Q: The target is a four helix bundle protein from the Microgenomates group.

Target sequence: MVKTYKRVITFTDFEVYQRLYKLTLGIHKEILPKLPKAEQYSLKDQLSRSSKSPCALIAEAYARRTSSKEWRKYIREAIGECNESIVHVSLIRDLYSDKVDTNLCNRYIEEYNIAGKQLFRLGESWK

Starting nanobody, numbered sequentially along the chain: EVQLLESGGGLVQPGGSLRLSCAASGRLGSRSYMGWFRQAPGKGREFVATIKWKSGKQYYGDSVKGRFTISRDNSKNTAYLQMNSLRAEDTAVYYCAAIQLYINSEGKWVAKIYWGQGTQVTVSS

A: The structures and binding effects discussed here are all computed predictions, not experimental measurements.

Q: The first candidate is K108→W in the binder's CDR3. The lysine lies against target E110 and forms a salt bridge with it. What happens?

A: Predicted binding is about the same, so the starting design remains the parent, the best design so far. The tryptophan contacts target E110, N113 and I114, and this broader packing may compensate for the lost charge pair.

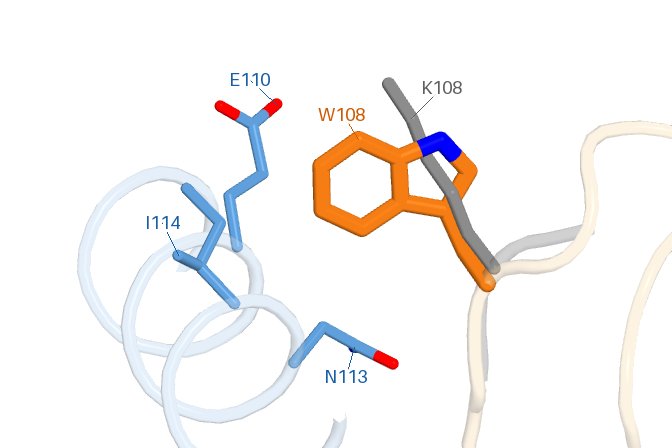
K108→W, with the old side chain in gray, the new one in orange, and target E110, N113 and I114 in blue. The close-ups each come from a single predicted structure, whose polar contacts are dashed; some don't hold up in repeat predictions, and the text doesn't count them.

Q: What about K108→W together with Y33→R in CDR1, where the tyrosine rests on target V87?

A: The pair comes out ahead in the prediction and becomes the parent. Binder R33 keeps the V87 contact and adds a salt bridge to target E84, while binder Y59 loses its hydrogen bond to E84. W108 covers target E110 and N113. Since K108→W alone is neutral, replacing Y33 seems to matter, whether by adding charge or removing a bulky ring, and possibly only alongside W108.

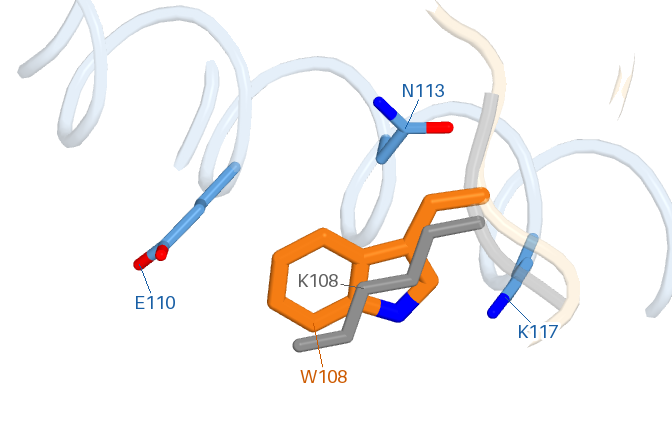
K108→W beside target E110, N113 and K117.

Q: Binder I113, in CDR3, sits against target L91. How does I113→H fare?

A: Predicted binding is weaker, and the change is dropped. The binder cannot be placed reliably, so its new contacts are unknown. A polar ring is plausibly a poorer partner for leucine than isoleucine is.

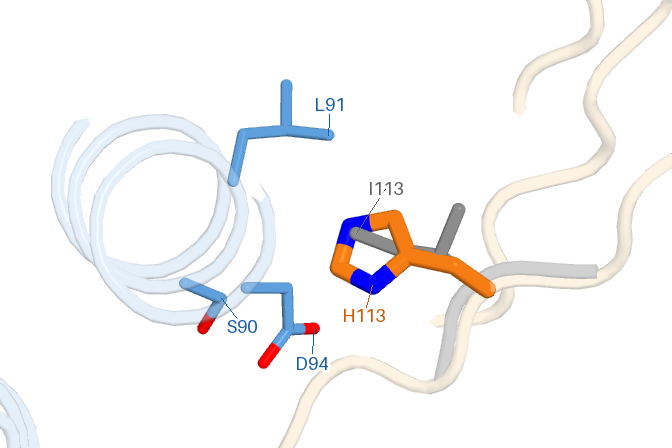
I113→H near target S90, L91 and D94.

Q: Next are Y59→H in CDR2 and L101→Y in CDR3. The tyrosine grazes target E84, and the leucine leans on target N83.

A: That is a large predicted loss, and the parent stays. No dependable bound arrangement emerges. Tyrosine may be too bulky at 101, but the effects of the two changes cannot be separated.

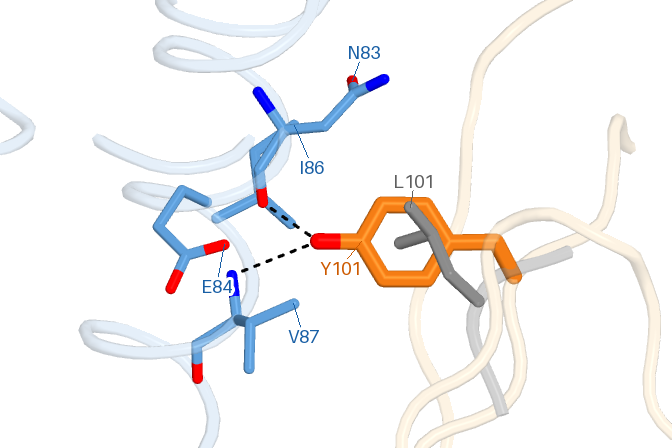
L101→Y with target N83, E84, I86 and V87.

Q: Binder R33 pairs with target E84 and touches V87. What does R33→S do?

A: It is predicted to be tolerated, with no real gain, so the parent keeps arginine. Serine makes no lasting contact with the target. This suggests that the salt bridge is dispensable, and that the earlier gain may owe more to losing tyrosine than to gaining arginine.

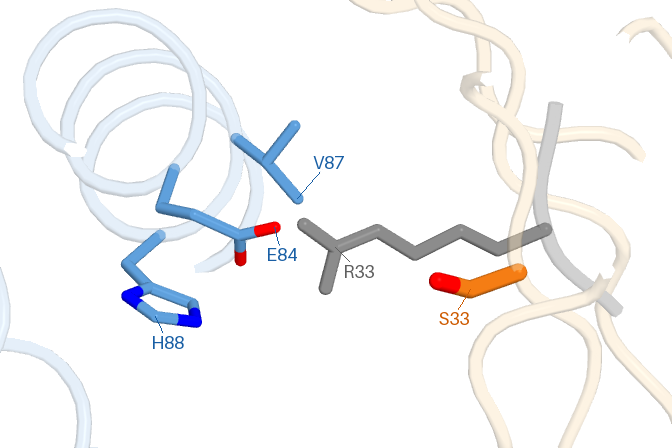
R33→S near target E84, V87 and H88.

Q: Suppose the same arginine changes by R33→F, along with G107→P in CDR3. The glycine's backbone forms a hydrogen bond with target K117.

A: Predicted affinity decreases sharply, and neither change is kept. The binder's position becomes uncertain. Proline restricts the backbone and could distort the loop near K117, while phenylalanine returns a large ring to 33. Either could contribute.

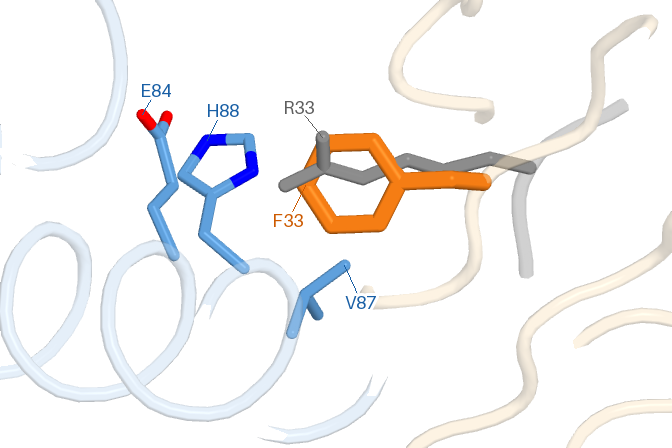
R33→F near target E84, V87 and H88.

Q: Another candidate combines Q58→T, Y102→F, W108→K and A111→V. Binder Q58 and Y102 have no steady target partners, W108 lies on target E110 and N113, and A111 just reaches target V87, S90 and R93.

A: The prediction is essentially level, leaving the parent in place. T58 and F102 still make no steady contact, K108 regains the salt bridge to target E110, and V111 fits against target I86, V87 and S90. The changes could all be neutral, or gains and losses could cancel.

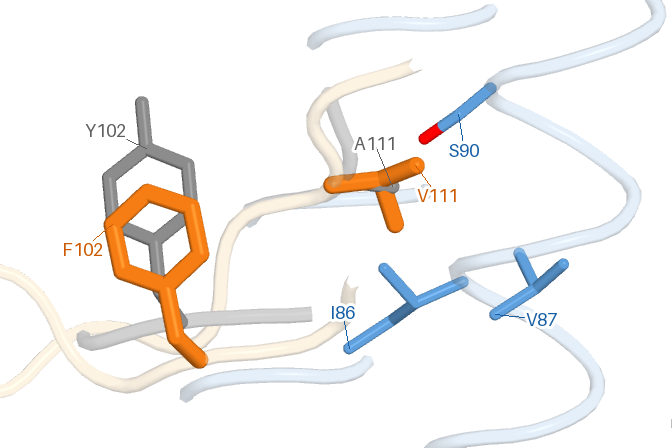
A111→V and Y102→F, with target I86, V87 and S90.

Q: And A111→V alone, replacing that CDR3 alanine that only skims the target?

A: Predicted binding is stronger, and this candidate becomes the parent. Valine again settles against target I86, V87 and S90, where its extra methyl groups probably fill space on a largely nonpolar stretch of helix. The other three changes in the previous candidate apparently offset this benefit as a group.

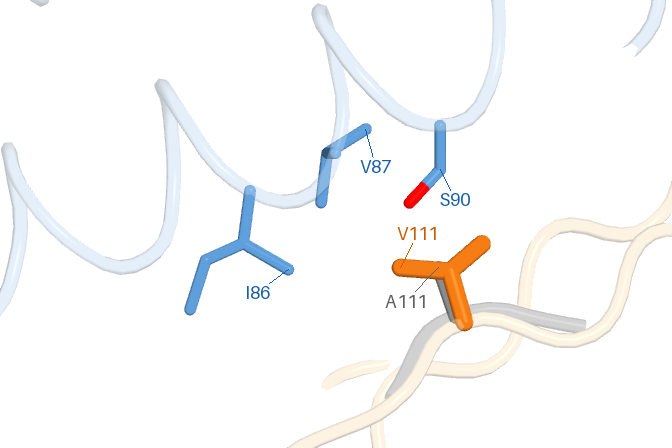
A111→V beside target I86, V87 and S90.

Q: What of S32→A, K54→I, Y59→T and Q100→D, spread over all three CDRs? Binder Y59 brushes target E84, and the others have no consistent contact.

A: Together they give a predicted gain, and all four pass into the parent. T59 now rests against target Q46, which the shorter side chain may suit better. A32, I54 and D100 make no steady contact, so the contacts cannot explain any contribution of theirs, and no single change can take the credit.

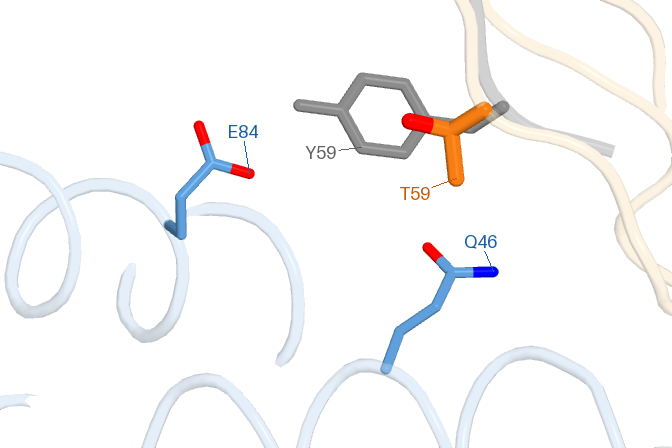
Y59→T with target Q46 and E84.

Q: Now take W108→S, W109→H, V111→F and I113→W, all in CDR3. In the parent, W108 covers target E110, N113 and I114, and W109 has a backbone hydrogen bond to target N113. V111 meets target I86, V87 and S90, and binder I113 meets target L91 and D94.

A: This set is predicted to be severely damaging and is discarded. There is no trustworthy model of the complex. Large aromatics at binder 111 and 113 may crowd the helix, and serine would give up much of the packing at 108, but their shares are unknown.

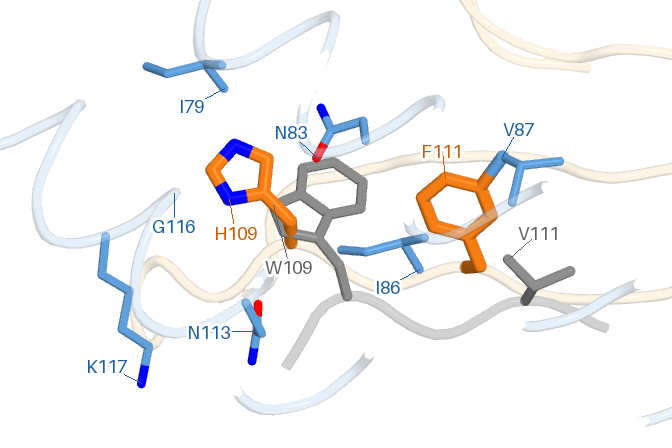
W109→H and V111→F among target I79, N83, I86, V87, N113, G116 and K117.

Q: How about Q58→T with G107→K? Binder Q58 has no regular partner, and G107 bonds through its backbone to target K117.

A: The candidate comes out behind in the prediction, so the parent stands. T58 gains no steady contact and K107 keeps the backbone bond, but the binder's framework F47 loses contact with target L43. That could reflect a shift in how the whole nanobody sits, though the pair does not reveal which change causes it.

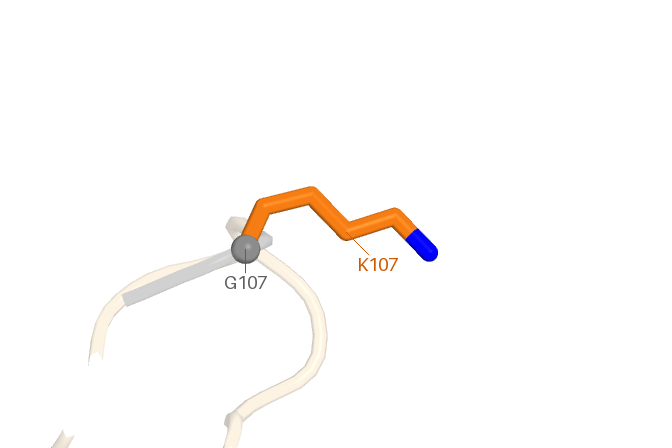
G107→K, with no target residue close enough to be drawn.

Q: Binder I99, in CDR3, presses on target L91. What if I99→F accompanies G107→Q, at the glycine bonded to target K117?

A: Predicted binding is much weaker, and both are left behind. No convincing placement of the binder results. Phenylalanine might overfill the space by L91, and glutamine might resist a backbone shape that glycine adopts easily.

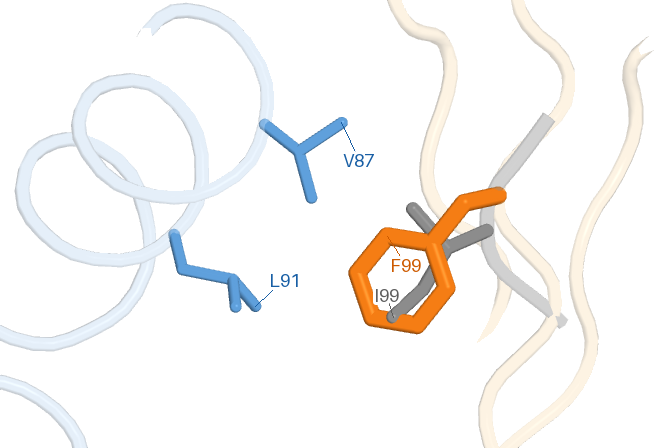
I99→F beside target V87 and L91.

Q: Consider T59→A, L101→I, G107→N and W109→R. Binder T59 contacts target Q46, and L101 contacts target N83 and V87. G107 and W109 make backbone hydrogen bonds to target K117 and N113, respectively.

A: The predicted loss is large, and the parent is unchanged. A59 and N107 only graze their partners, and I101 keeps target N83 but loses V87. R109 retains its backbone bond, adds hydrogen bonds to target N83 and the backbone of N113, and lies against N113 and G116. New polar contacts carry a cost in displaced water, and here they apparently fail to make up for the looser fit elsewhere.

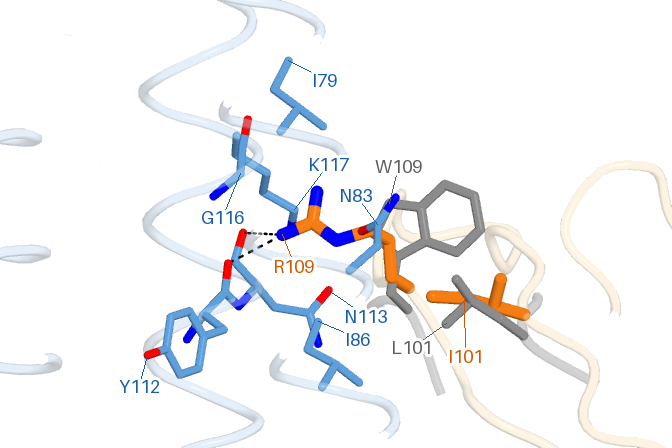
W109→R and L101→I among target I79, N83, I86, Y112, N113, G116 and K117.

Q: What does G107→K do by itself, given the glycine's backbone bond to target K117?

A: Predicted affinity decreases, so glycine stays. Again the bond survives while binder F47 parts from target L43, showing that this change is enough to produce the effect. Lysine may constrain the loop or bring an unwelcome positive charge near K117.

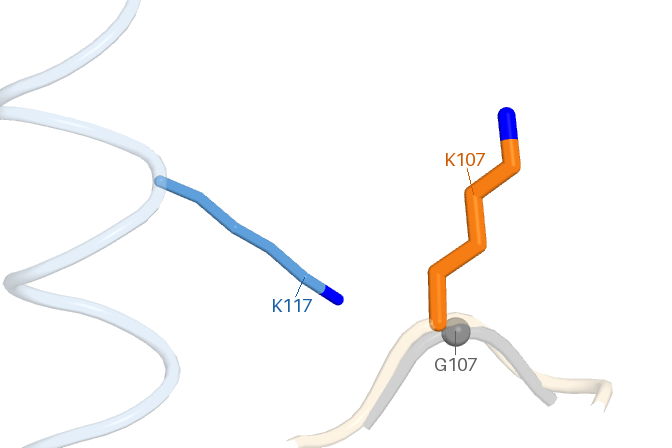
G107→K beside target K117.

Q: T59→Y and W108→K restore two starting residues. The threonine touches target Q46, and the tryptophan spans target E110, N113 and I114. What follows?

A: The candidate falls far behind in the prediction and is not kept. Y59 scarcely reaches target E84, K108 forms its salt bridge with target E110, and binder G107 loses its bond to target K117. Although lysine and tryptophan are about equal in the starting design, T59, W108 or both seem to help seat this parent.

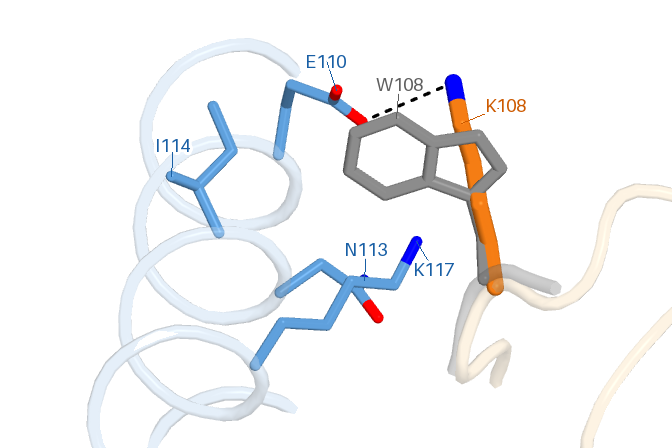
W108→K with target E110, N113, I114 and K117.

Q: And Q58→T alone, at a CDR2 position with no steady target contact?

A: Predicted binding hardly changes, and the parent keeps glutamine. Threonine finds no regular partner either, which is consistent with this position contributing little to the interface.

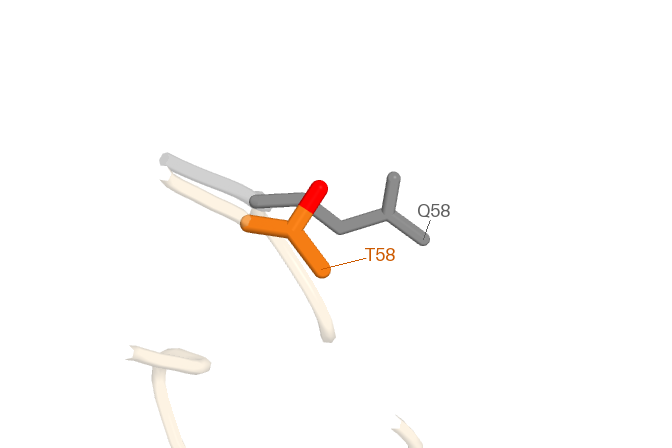
Q58→T, with no target residue near enough to be drawn.

Q: What about R33→V with I99→L? The arginine pairs with target E84 and touches V87, while the isoleucine sits against target L91.

A: Predicted affinity decreases greatly, and the parent is retained. The modelled complex is too uncertain to give contacts. Since serine is tolerated at 33 in an earlier parent, the missing salt bridge alone is an unlikely explanation. Valine's branching at 33, leucine's different shape at 99, or both may spoil the fit.

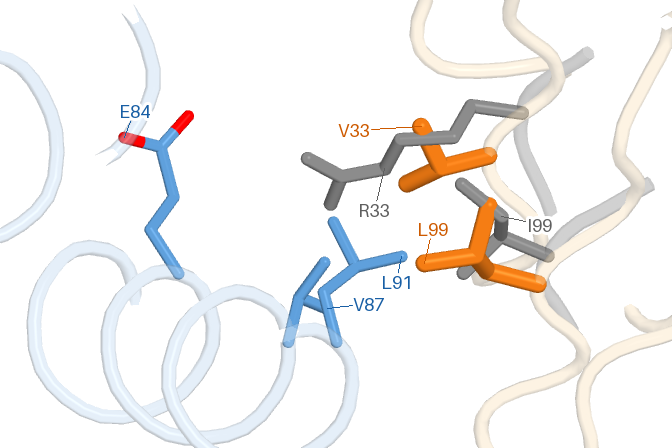
I99→L and R33→V with target E84, V87 and L91.

Q: Which design is best overall?

A: It is the current parent, carrying S32→A, Y33→R, K54→I, Y59→T, Q100→D, K108→W and A111→V. Its predicted binding is much stronger than the starting design's, and its interface is modelled with moderate confidence.

Final sequence: EVQLLESGGGLVQPGGSLRLSCAASGRLGSRARMGWFRQAPGKGREFVATIKWISGKQTYGDSVKGRFTISRDNSKNTAYLQMNSLRAEDTAVYYCAAIDLYINSEGWWVVKIYWGQGTQVTVSS

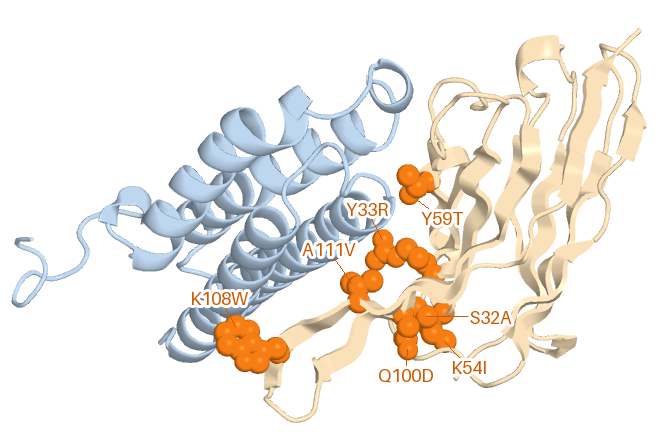
The whole final complex, with the target in pale blue, the binder in pale orange, and side chains that differ from the start as orange spheres.

Q: So what does this target want from a binder?

A: The predictions favor closely fitted nonpolar side chains along the target helix bearing I86, V87, L91 and L95. The binder's CDR3 supplies I99, L101, V111 and I113, supported by framework F37, R45 and W115. Valine in place of alanine at 111 is the clearest single gain.

Around that core, the predictions favor glycine at binder 107 and tryptophan at 108, with the backbones of 107 and 109 bonded to target K117 and N113. On another flank, binder F47 and a compact T59 meet target Q46, and binder D62 holds target Y41. Binder R33 and K52 pair with target E84, although serine also serves at 33.

The predictions argue against histidine at binder 113 and lysine at 107, each damaging alone. With less certainty, because the evidence comes from combined changes, they also argue against other replacements for G107, restoring Y59 and K108 together, and putting aromatic or differently branched side chains into the CDR3 core.